The starting design was a 117-residue nanobody (VHH) that lay with all three of its complementarity-determining regions (CDRs) against a cystatin domain-containing protein from Biomphalaria. All structures were models, and whether a substitution strengthened, weakened or preserved binding was decided by computation, without measurement. Residues are numbered sequentially along each chain, not by an antibody scheme.

Target sequence: MSVPGGLSELKDADEEVRNLIKQVRDDLESRVGTTFTIYEAVSFKTQVVAGLNFFIKIQIEVDIYIHVRIFRPLPYEQTGPEVVSFQLNKSKNDEIEYF

Starting design: EVQLVESGGGLVQPGGSLRLSCVGSGRLEDYYRMGWYRQAPGQEPEFLARIYSEGYATYADSVKGRFTISRDLAKSTVYLQMDYLKPEDTAVYYCNARSFWGGAAAWGQGTQVTVSS

The two are predicted to dock like this:
Amino acid sequence: MSVPGGLSELKDADEEVRNLIKQVRDDLESRVGTTFTIYEAVSFKTQVVAGLNFFIKIQIEVDIYIHVRIFRPLPYEQTGPEVVSFQLNKSKNDEIEYF
Amino acid sequence: EVQLVESGGGLVQPGGSLRLSCVGSGRLEDYYRMGWYRQAPGQEPEFLARIYSEGYATYADSVKGRFTISRDLAKSTVYLQMDYLKPEDTAVYYCNARSFWGGAAAWGQGTQVTVSS
């Protein structure tokens, strides 16, 4: 395994990231232990690994955000993206940091 | 290079129990998920159970209610408790782990479980 790269600059959510969080929503809700009424990607950073890690700020309530780390594997693994970890109870302005 | 070693397999009668262990050479905290799979001859590996770093566990329908995954971080060990074993549970059992860094999962070499009267 090569040494992972650093986090990218912050970017506003785009269609790639919106589709990504859609794919993992059910798993994320199960692991967090609640269903989300709001579920909107806001911003993200990436990290190059053997695949790509996405660190995404997702709004789940009016004033409540979560940061979610999603790993997107290389195509040869024949698996979809997977939630690696998450941080609850974030604010709109909390910086996305490595976790 | 991370190495995983399974143990605890053996011969058991139907209805019996076994506890498998998987010992890692590194720290289990470096892995966001650990899991158990099994493979019978001539078949693809079958997912059984997975545990994530926050403690959430999930199971294949075929073993739900009979198998329990757990871990002991101090011992760098992941367990699979298998109860009410059936002949169709006969297989080589593998543990695996996937790191926070991505890439291919690490796999153990397997331990044989045989359920027969």

In CDR1, Tyr32 hydrogen-bonded to the target's Glu82 and rested against Val84, both strand residues, while Arg33 formed a salt bridge to the same glutamate. CDR2 faced the helix carrying the target's Ser30 and Arg31. There the binder's Tyr52, Glu54 and Tyr56 gathered around Arg31, with Tyr52 also hydrogen-bonding to Glu82. In CDR3, Phe100 lay on the target's Arg69 and Val84, and Trp101 on its Met1 and Pro4. Each new design was compared with the parent sequence, the best found up to that point.

The first substitution, Y56N, replaced the CDR2 tyrosine that lay against the target's Ser30 and Arg31. One would expect this variant to bind more weakly than the parent sequence. Asn56 still touched Arg31 and hydrogen-bonded to its backbone, but no longer covered Ser30. The new bond apparently did not repay the loss of a broad ring on the helix.

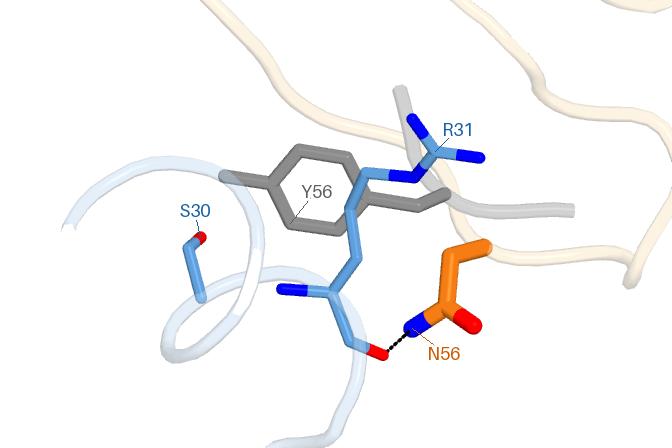
Y56N beside the target's Ser30 and Arg31, with the old side chain in gray, the new one in orange and target residues in blue. Only one of the repeated predictions is pictured each time, with dashes for its possible hydrogen bonds; the text counts only contacts that most of the models share.

F100Y added a hydroxyl to the CDR3 phenylalanine, whose ring met the target's Arg69 and Val84 and whose backbone hydrogen-bonded to Arg69. The variant showed essentially unchanged predicted binding, and the parent was retained. Tyr100 made the same contacts, suggesting that the hydroxyl was accommodated but contributed little.

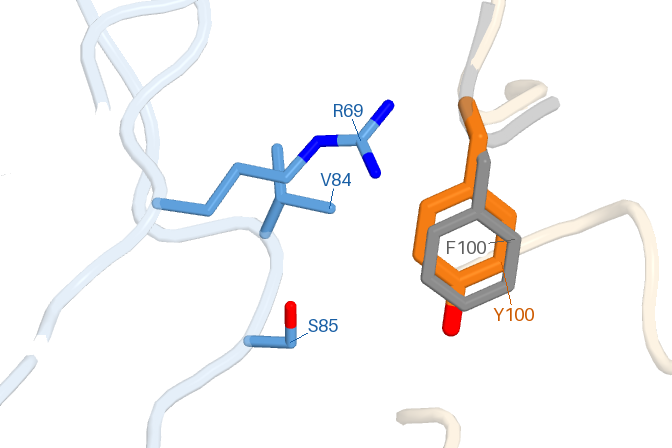
F100Y with the target's Arg69, Val84 and Ser85.

R98P+S99E altered adjacent CDR3 residues. Arg98 had only grazed the target's Phe71, Glu77 and Glu82, and Ser99 had no persistent contact. Modelled binding deteriorated relative to the parent. Neither new residue engaged the target, and the neighbouring Phe100 lost its backbone bond to Arg69 and its contact with Val84. Proline may have distorted the loop, or exchanging a positive charge for a negative one may have been unfavourable near the target's glutamates.

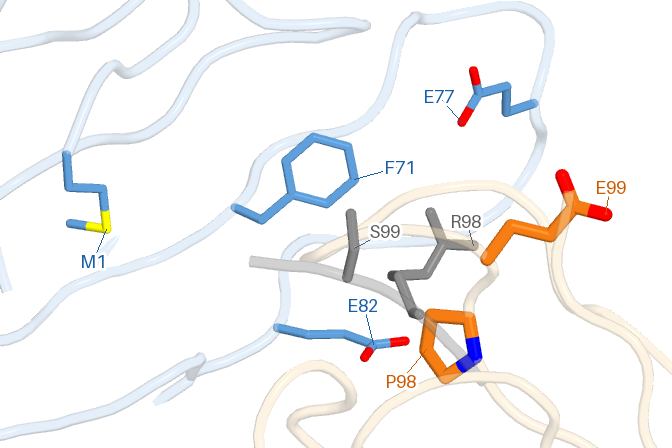
R98P+S99E with the target's Met1, Phe71, Glu77 and Glu82.

R98S+G102A changed the same arginine together with a CDR3 glycine that brushed the target's Phe71. So edited, the binder was predicted to bind less strongly. Neither Ser98 nor Ala102 held a lasting contact. Loss of positive charge at position 98 was common to this design and the previous one, making it a plausible cause, although neither isolated it.

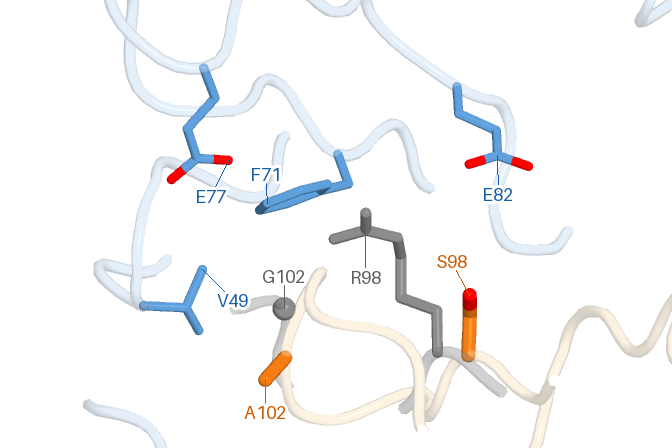
R98S+G102A with the target's Val49, Phe71, Glu77 and Glu82.

S53D+W101S replaced a CDR2 serine at the edge of the target's Val84 and the CDR3 tryptophan that lay on Met1 and Pro4. Following these substitutions, computed binding was about as strong as before, and the parent stood. Asp53 made no stable contact, Ser101 merely skimmed the target's Val49, and the binder's Arg33 lost its close packing on Glu82. Unless the substitutions offset each other, the tryptophan's contact with the target's N terminus was worth little.

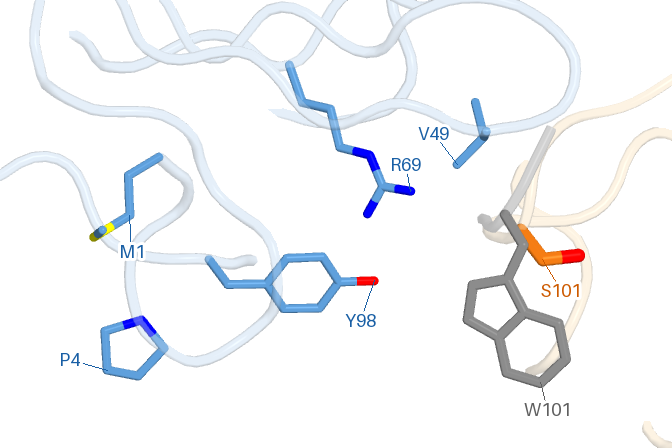
W101S with the target's Met1, Pro4, Val49, Arg69 and Tyr98.

Y32F+G102T removed the hydroxyl from the CDR1 tyrosine, which hydrogen-bonded to the target's Glu82 and lay against Glu82 and Val84, and put threonine in place of the glycine near Phe71. This variant was expected to bind more tightly, and it became the parent sequence. Phe32 kept the ring contacts without the hydrogen bond, while Thr102 formed a main-chain hydrogen bond with Ala50 in a target loop. The binder's Arg98 gained a salt bridge to Glu82 and its Phe100 reached the target's Phe99, although Arg33 packed less closely on Glu82. A better-seated CDR3 may explain the gain, but neither substitution could be credited alone.

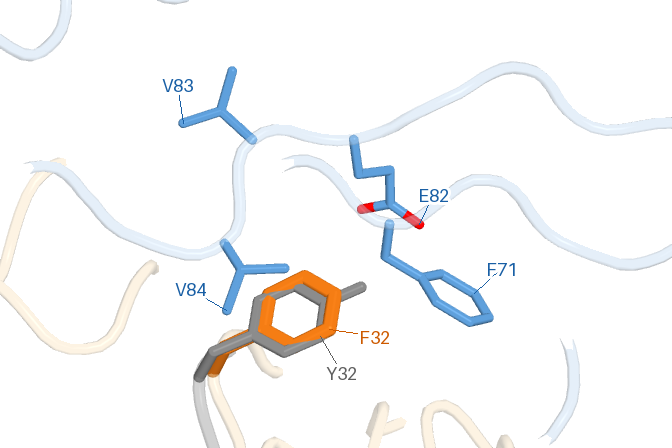
Y32F with the target's Phe71, Glu82, Val83 and Val84.

F100P replaced the phenylalanine that now touched the target's Arg69, Val84 and Phe99 and still bonded to Arg69 through its backbone. The design showed far poorer predicted binding. Pro100 stayed against Arg69 and Val84 but lost Phe99, and its backbone bond moved to the target's Asn53. The binder's Arg98 lost its contact with Phe71 and its bridge to Glu82, and Thr102 its bond to Ala50. Unlike tyrosine, proline lacks an aromatic ring and a backbone NH, and it probably forced the loop into a less suitable shape.

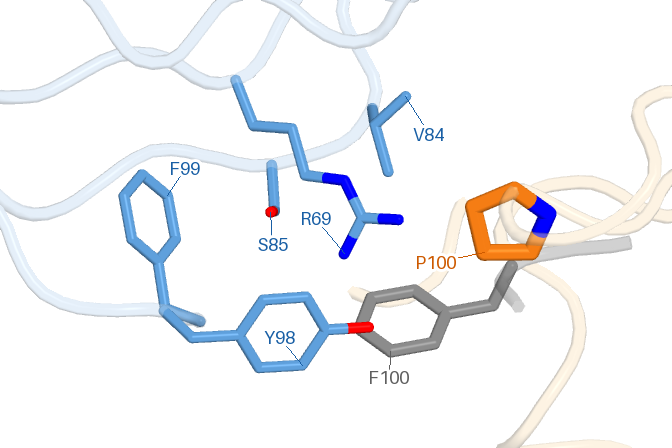
F100P with the target's Arg69, Val84, Ser85, Tyr98 and Phe99.

G103V introduced a branched side chain at a CDR3 glycine that lightly touched the target's Ala50 and Phe71. Modelled binding declined against the parent. Val103 packed on Phe71, but the binder's Arg98 lost that ring, Phe100 lost the target's Phe99, and the bond from Thr102 to Ala50 disappeared. The added bulk seemed to gain its contact at the expense of its neighbours.

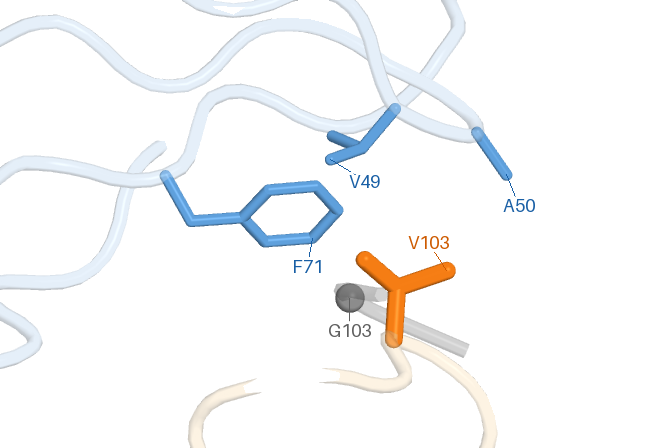
G103V with the target's Val49, Ala50 and Phe71.

R98K exchanged one basic residue for another where the binder's arginine lay on the target's Phe71 and bridged Glu77 and Glu82. With this substitution, the nanobody was predicted to bind much less strongly. Lys98 kept only the bridge to Glu82, and the binder shifted on the target. Trp101 took over the main-chain bond to Ala50 from Thr102, while Phe100 lost its bond to Arg69 and its contact with Phe99. Charge alone was evidently insufficient, probably because arginine's flat guanidinium group can span carboxylates and lie against a ring in a way that lysine's amine cannot.

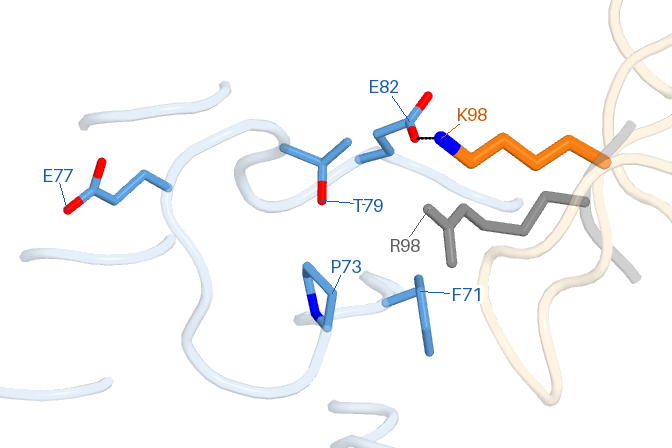
R98K with the target's Phe71, Pro73, Glu77, Thr79 and Glu82.

R33K+Y56V changed the CDR1 arginine paired with the target's Glu82 and the CDR2 tyrosine covering Ser30 and Arg31. Following these substitutions, computed binding was far weaker. Lys33 preserved the salt bridge, whereas Val56 scarcely reached Arg31. Lost coverage of the helix was the more visible defect and agreed with Y56N, though the lysine may also have contributed.

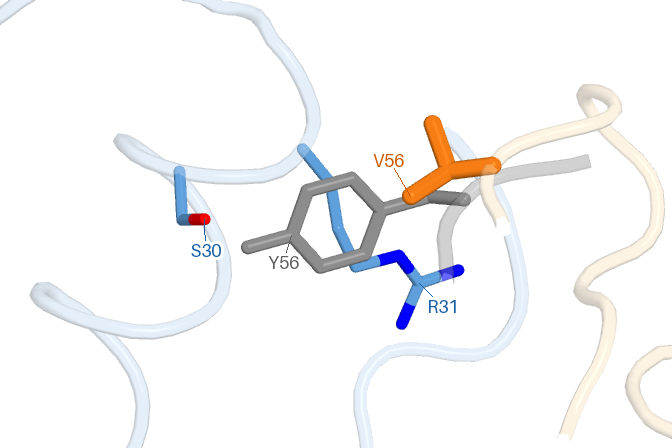
Y56V with the target's Ser30 and Arg31.

W101A truncated the CDR3 tryptophan, which in this parent rested on the target's Tyr98. One would expect the variant to bind about as tightly as the parent, which was kept. Ala101 made only glancing contacts with the target's Val49, Asn53, Arg69 and Tyr98. Together with the earlier serine variant, this suggested that the large ring was dispensable.

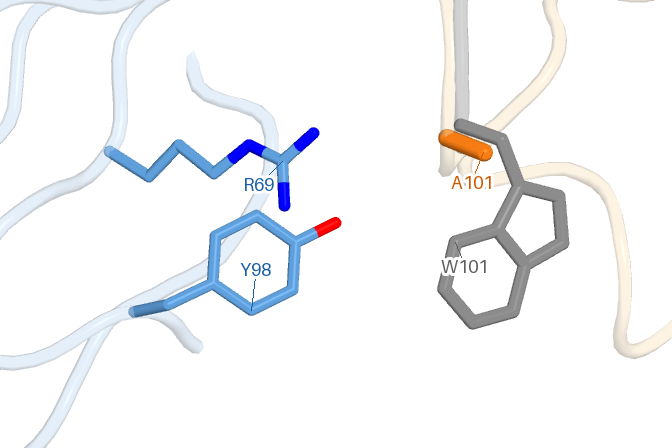
W101A with the target's Arg69 and Tyr98.

F32L placed an aliphatic residue at the CDR1 position whose ring lay against the target's Glu82 and Val84. The variant showed much poorer predicted binding. No reliable binding arrangement emerged, so new contacts could not be assigned. Since both tyrosine and phenylalanine had been accommodated, the site probably required a flat ring as well as hydrophobicity.

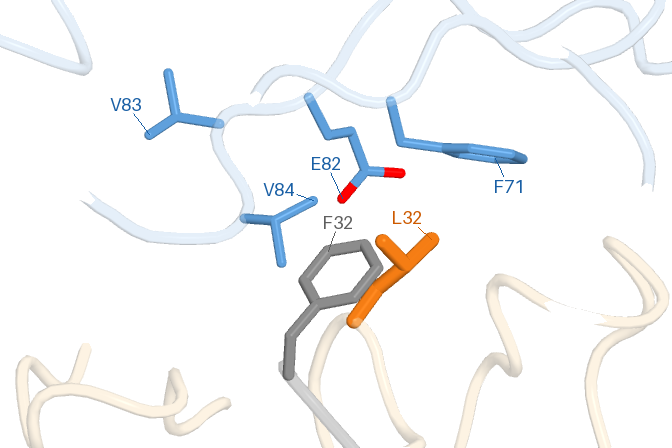
F32L with the target's Phe71, Glu82, Val83 and Val84.

Y52D put a carboxylate in place of the CDR2 tyrosine that rested against the target's Arg31. Modelled binding fell sharply relative to the parent, and the nanobody could not be placed with confidence. Although aspartate might in principle pair with arginine, it removed the ring and probably brought negative charge too near the target's Glu82.

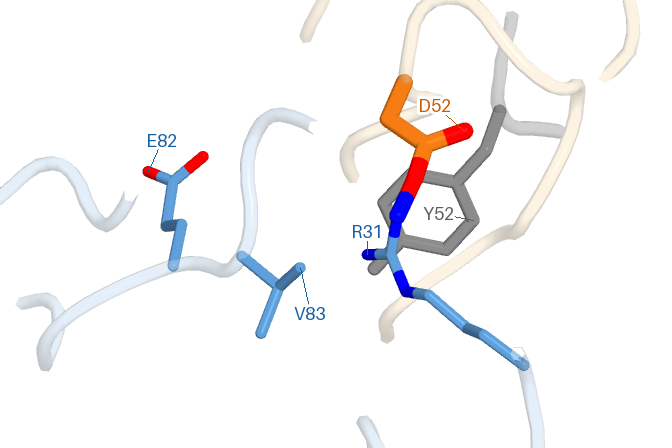
Y52D with the target's Arg31, Glu82 and Val83.

Y56I+G103N replaced the binder's tyrosine on Ser30 and Arg31 and its glycine beside Ala50 and Phe71. Edited in this way, the binder was predicted to bind far less strongly. Ile56 made only slight contact with Arg31. Asn103 met the target's Phe71 and hydrogen-bonded to Asn53, but Thr102 again lost its bond to Ala50. Both defects echoed earlier designs, and either could have accounted for the decline.

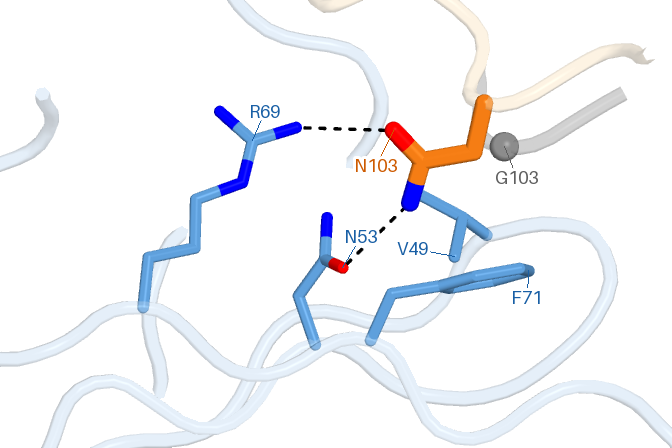
G103N with the target's Val49, Asn53, Arg69 and Phe71.

E54D shortened by one methylene the CDR2 glutamate that formed a salt bridge with the target's Arg31. Following this substitution, computed binding was stronger, and the design became the parent sequence. Asp54 kept the bridge. Elsewhere, the binder's Phe32 gained contact with Phe71, Arg33 packed on Glu82 once more, and Arg50 formed a new salt bridge to that glutamate. The shorter side chain may have let the nanobody settle closer to the target's strands while preserving the charge pair.

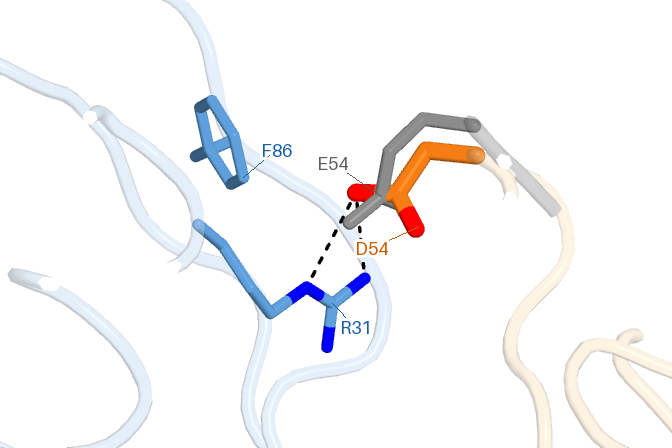
E54D with the target's Arg31 and Phe86.

Y52H substituted a smaller ring for the CDR2 tyrosine, which in the new parent touched the target's Arg31 and Glu82 and hydrogen-bonded to the latter. The variant was expected to bind more weakly. His52 touched and hydrogen-bonded to Arg31 but did not reach Glu82. The binder's salt bridges from Arg50 to Glu82 and from Asp54 to Arg31 were lost, as was the packing of Arg33. Tyrosine thus appeared to link helix and strand over a distance that shorter residues could not span.

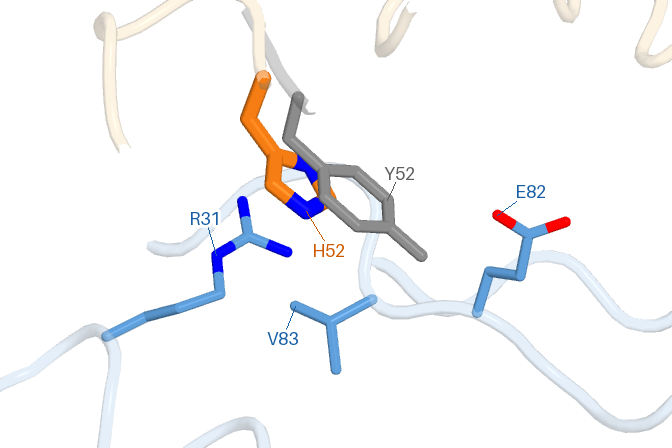
Y52H with the target's Arg31, Glu82 and Val83.

D54W replaced the binder's aspartate, paired with the target's Arg31, by a large neutral residue. The design showed far poorer predicted binding and yielded no dependable model of the complex. Both acidic residues had formed the salt bridge here, so loss of charge, perhaps compounded by crowding, was the likely reason.

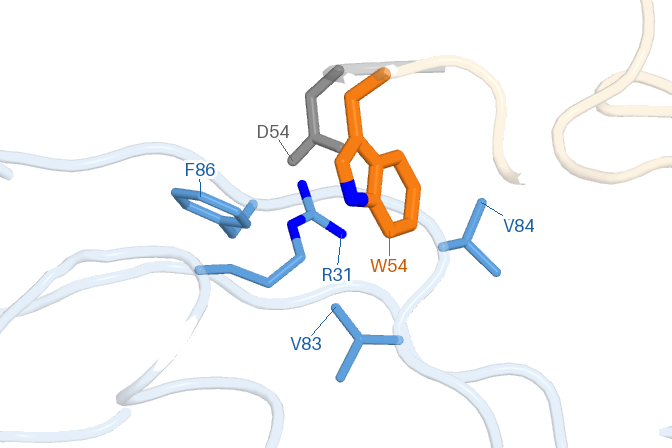
D54W with the target's Arg31, Val83, Val84 and Phe86.

Y56W+G103M enlarged both the CDR2 tyrosine on the target's Ser30 and Arg31 and the CDR3 glycine that skirted Val49, Ala50 and Phe71. Modelled binding deteriorated greatly against the parent. Trp56 preserved the helix contacts, and Met103 spread over the target's Val49, Asn53, Phe71 and Val84. However, the binder's Phe32, Arg33 and Phe100 lost their packing on Phe71, Glu82 and Phe99, respectively. As with valine and asparagine, a side chain at position 103 seemed to disturb other contacts, although a cost from the tryptophan could not be excluded.

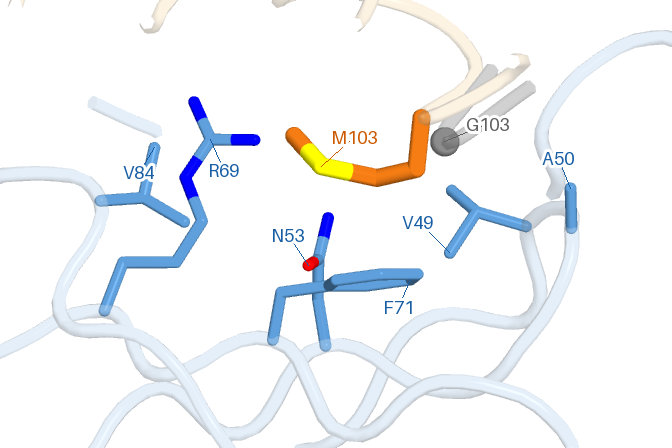
G103M with the target's Val49, Ala50, Asn53, Arg69, Phe71 and Val84.

The best design overall therefore carried Y32F+E54D+G102T. It was predicted to bind far better than the starting design, and its interface was modelled with moderate confidence.

Final design: EVQLVESGGGLVQPGGSLRLSCVGSGRLEDYFRMGWYRQAPGQEPEFLARIYSDGYATYADSVKGRFTISRDLAKSTVYLQMDYLKPEDTAVYYCNARSFWTGAAAWGQGTQVTVSS

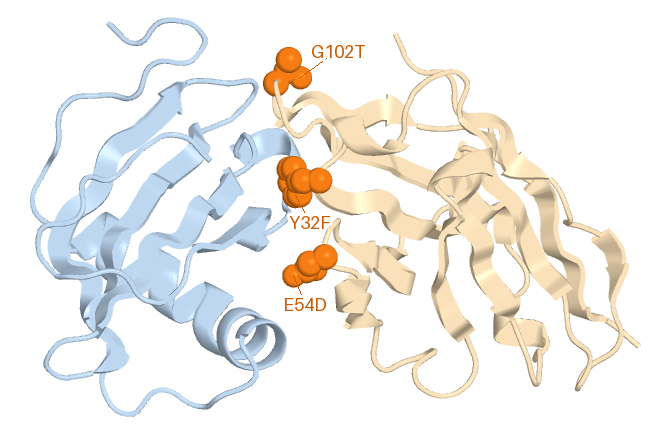
The final complex, with the target in pale blue, the binder in pale orange and the side chains that differ from the start as orange spheres.

Taken together, the predictions favoured a binder organised around the target's Glu82 and Arg31. Glu82 was met by the binder's Arg33, Arg50 and Arg98, the last also reaching Glu77 and Phe71 in a way lysine did not reproduce. Arg31 was best served by a short acid at binder position 54 and by tyrosines at 52 and 56, which extended to Glu82 and Ser30, respectively. The strand surface around Val84 favoured aromatic rings at binder positions 32 and 100. Threonine at 102, introduced together with Phe32, made a main-chain bond to the target's Ala50, while position 101 tolerated small residues. The predictions argued against proline at 100, leucine at 32, bulk in place of the acid at 54, smaller residues at 52 or 56, and any side chain tried at 103, where new contacts repeatedly came at the cost of existing ones.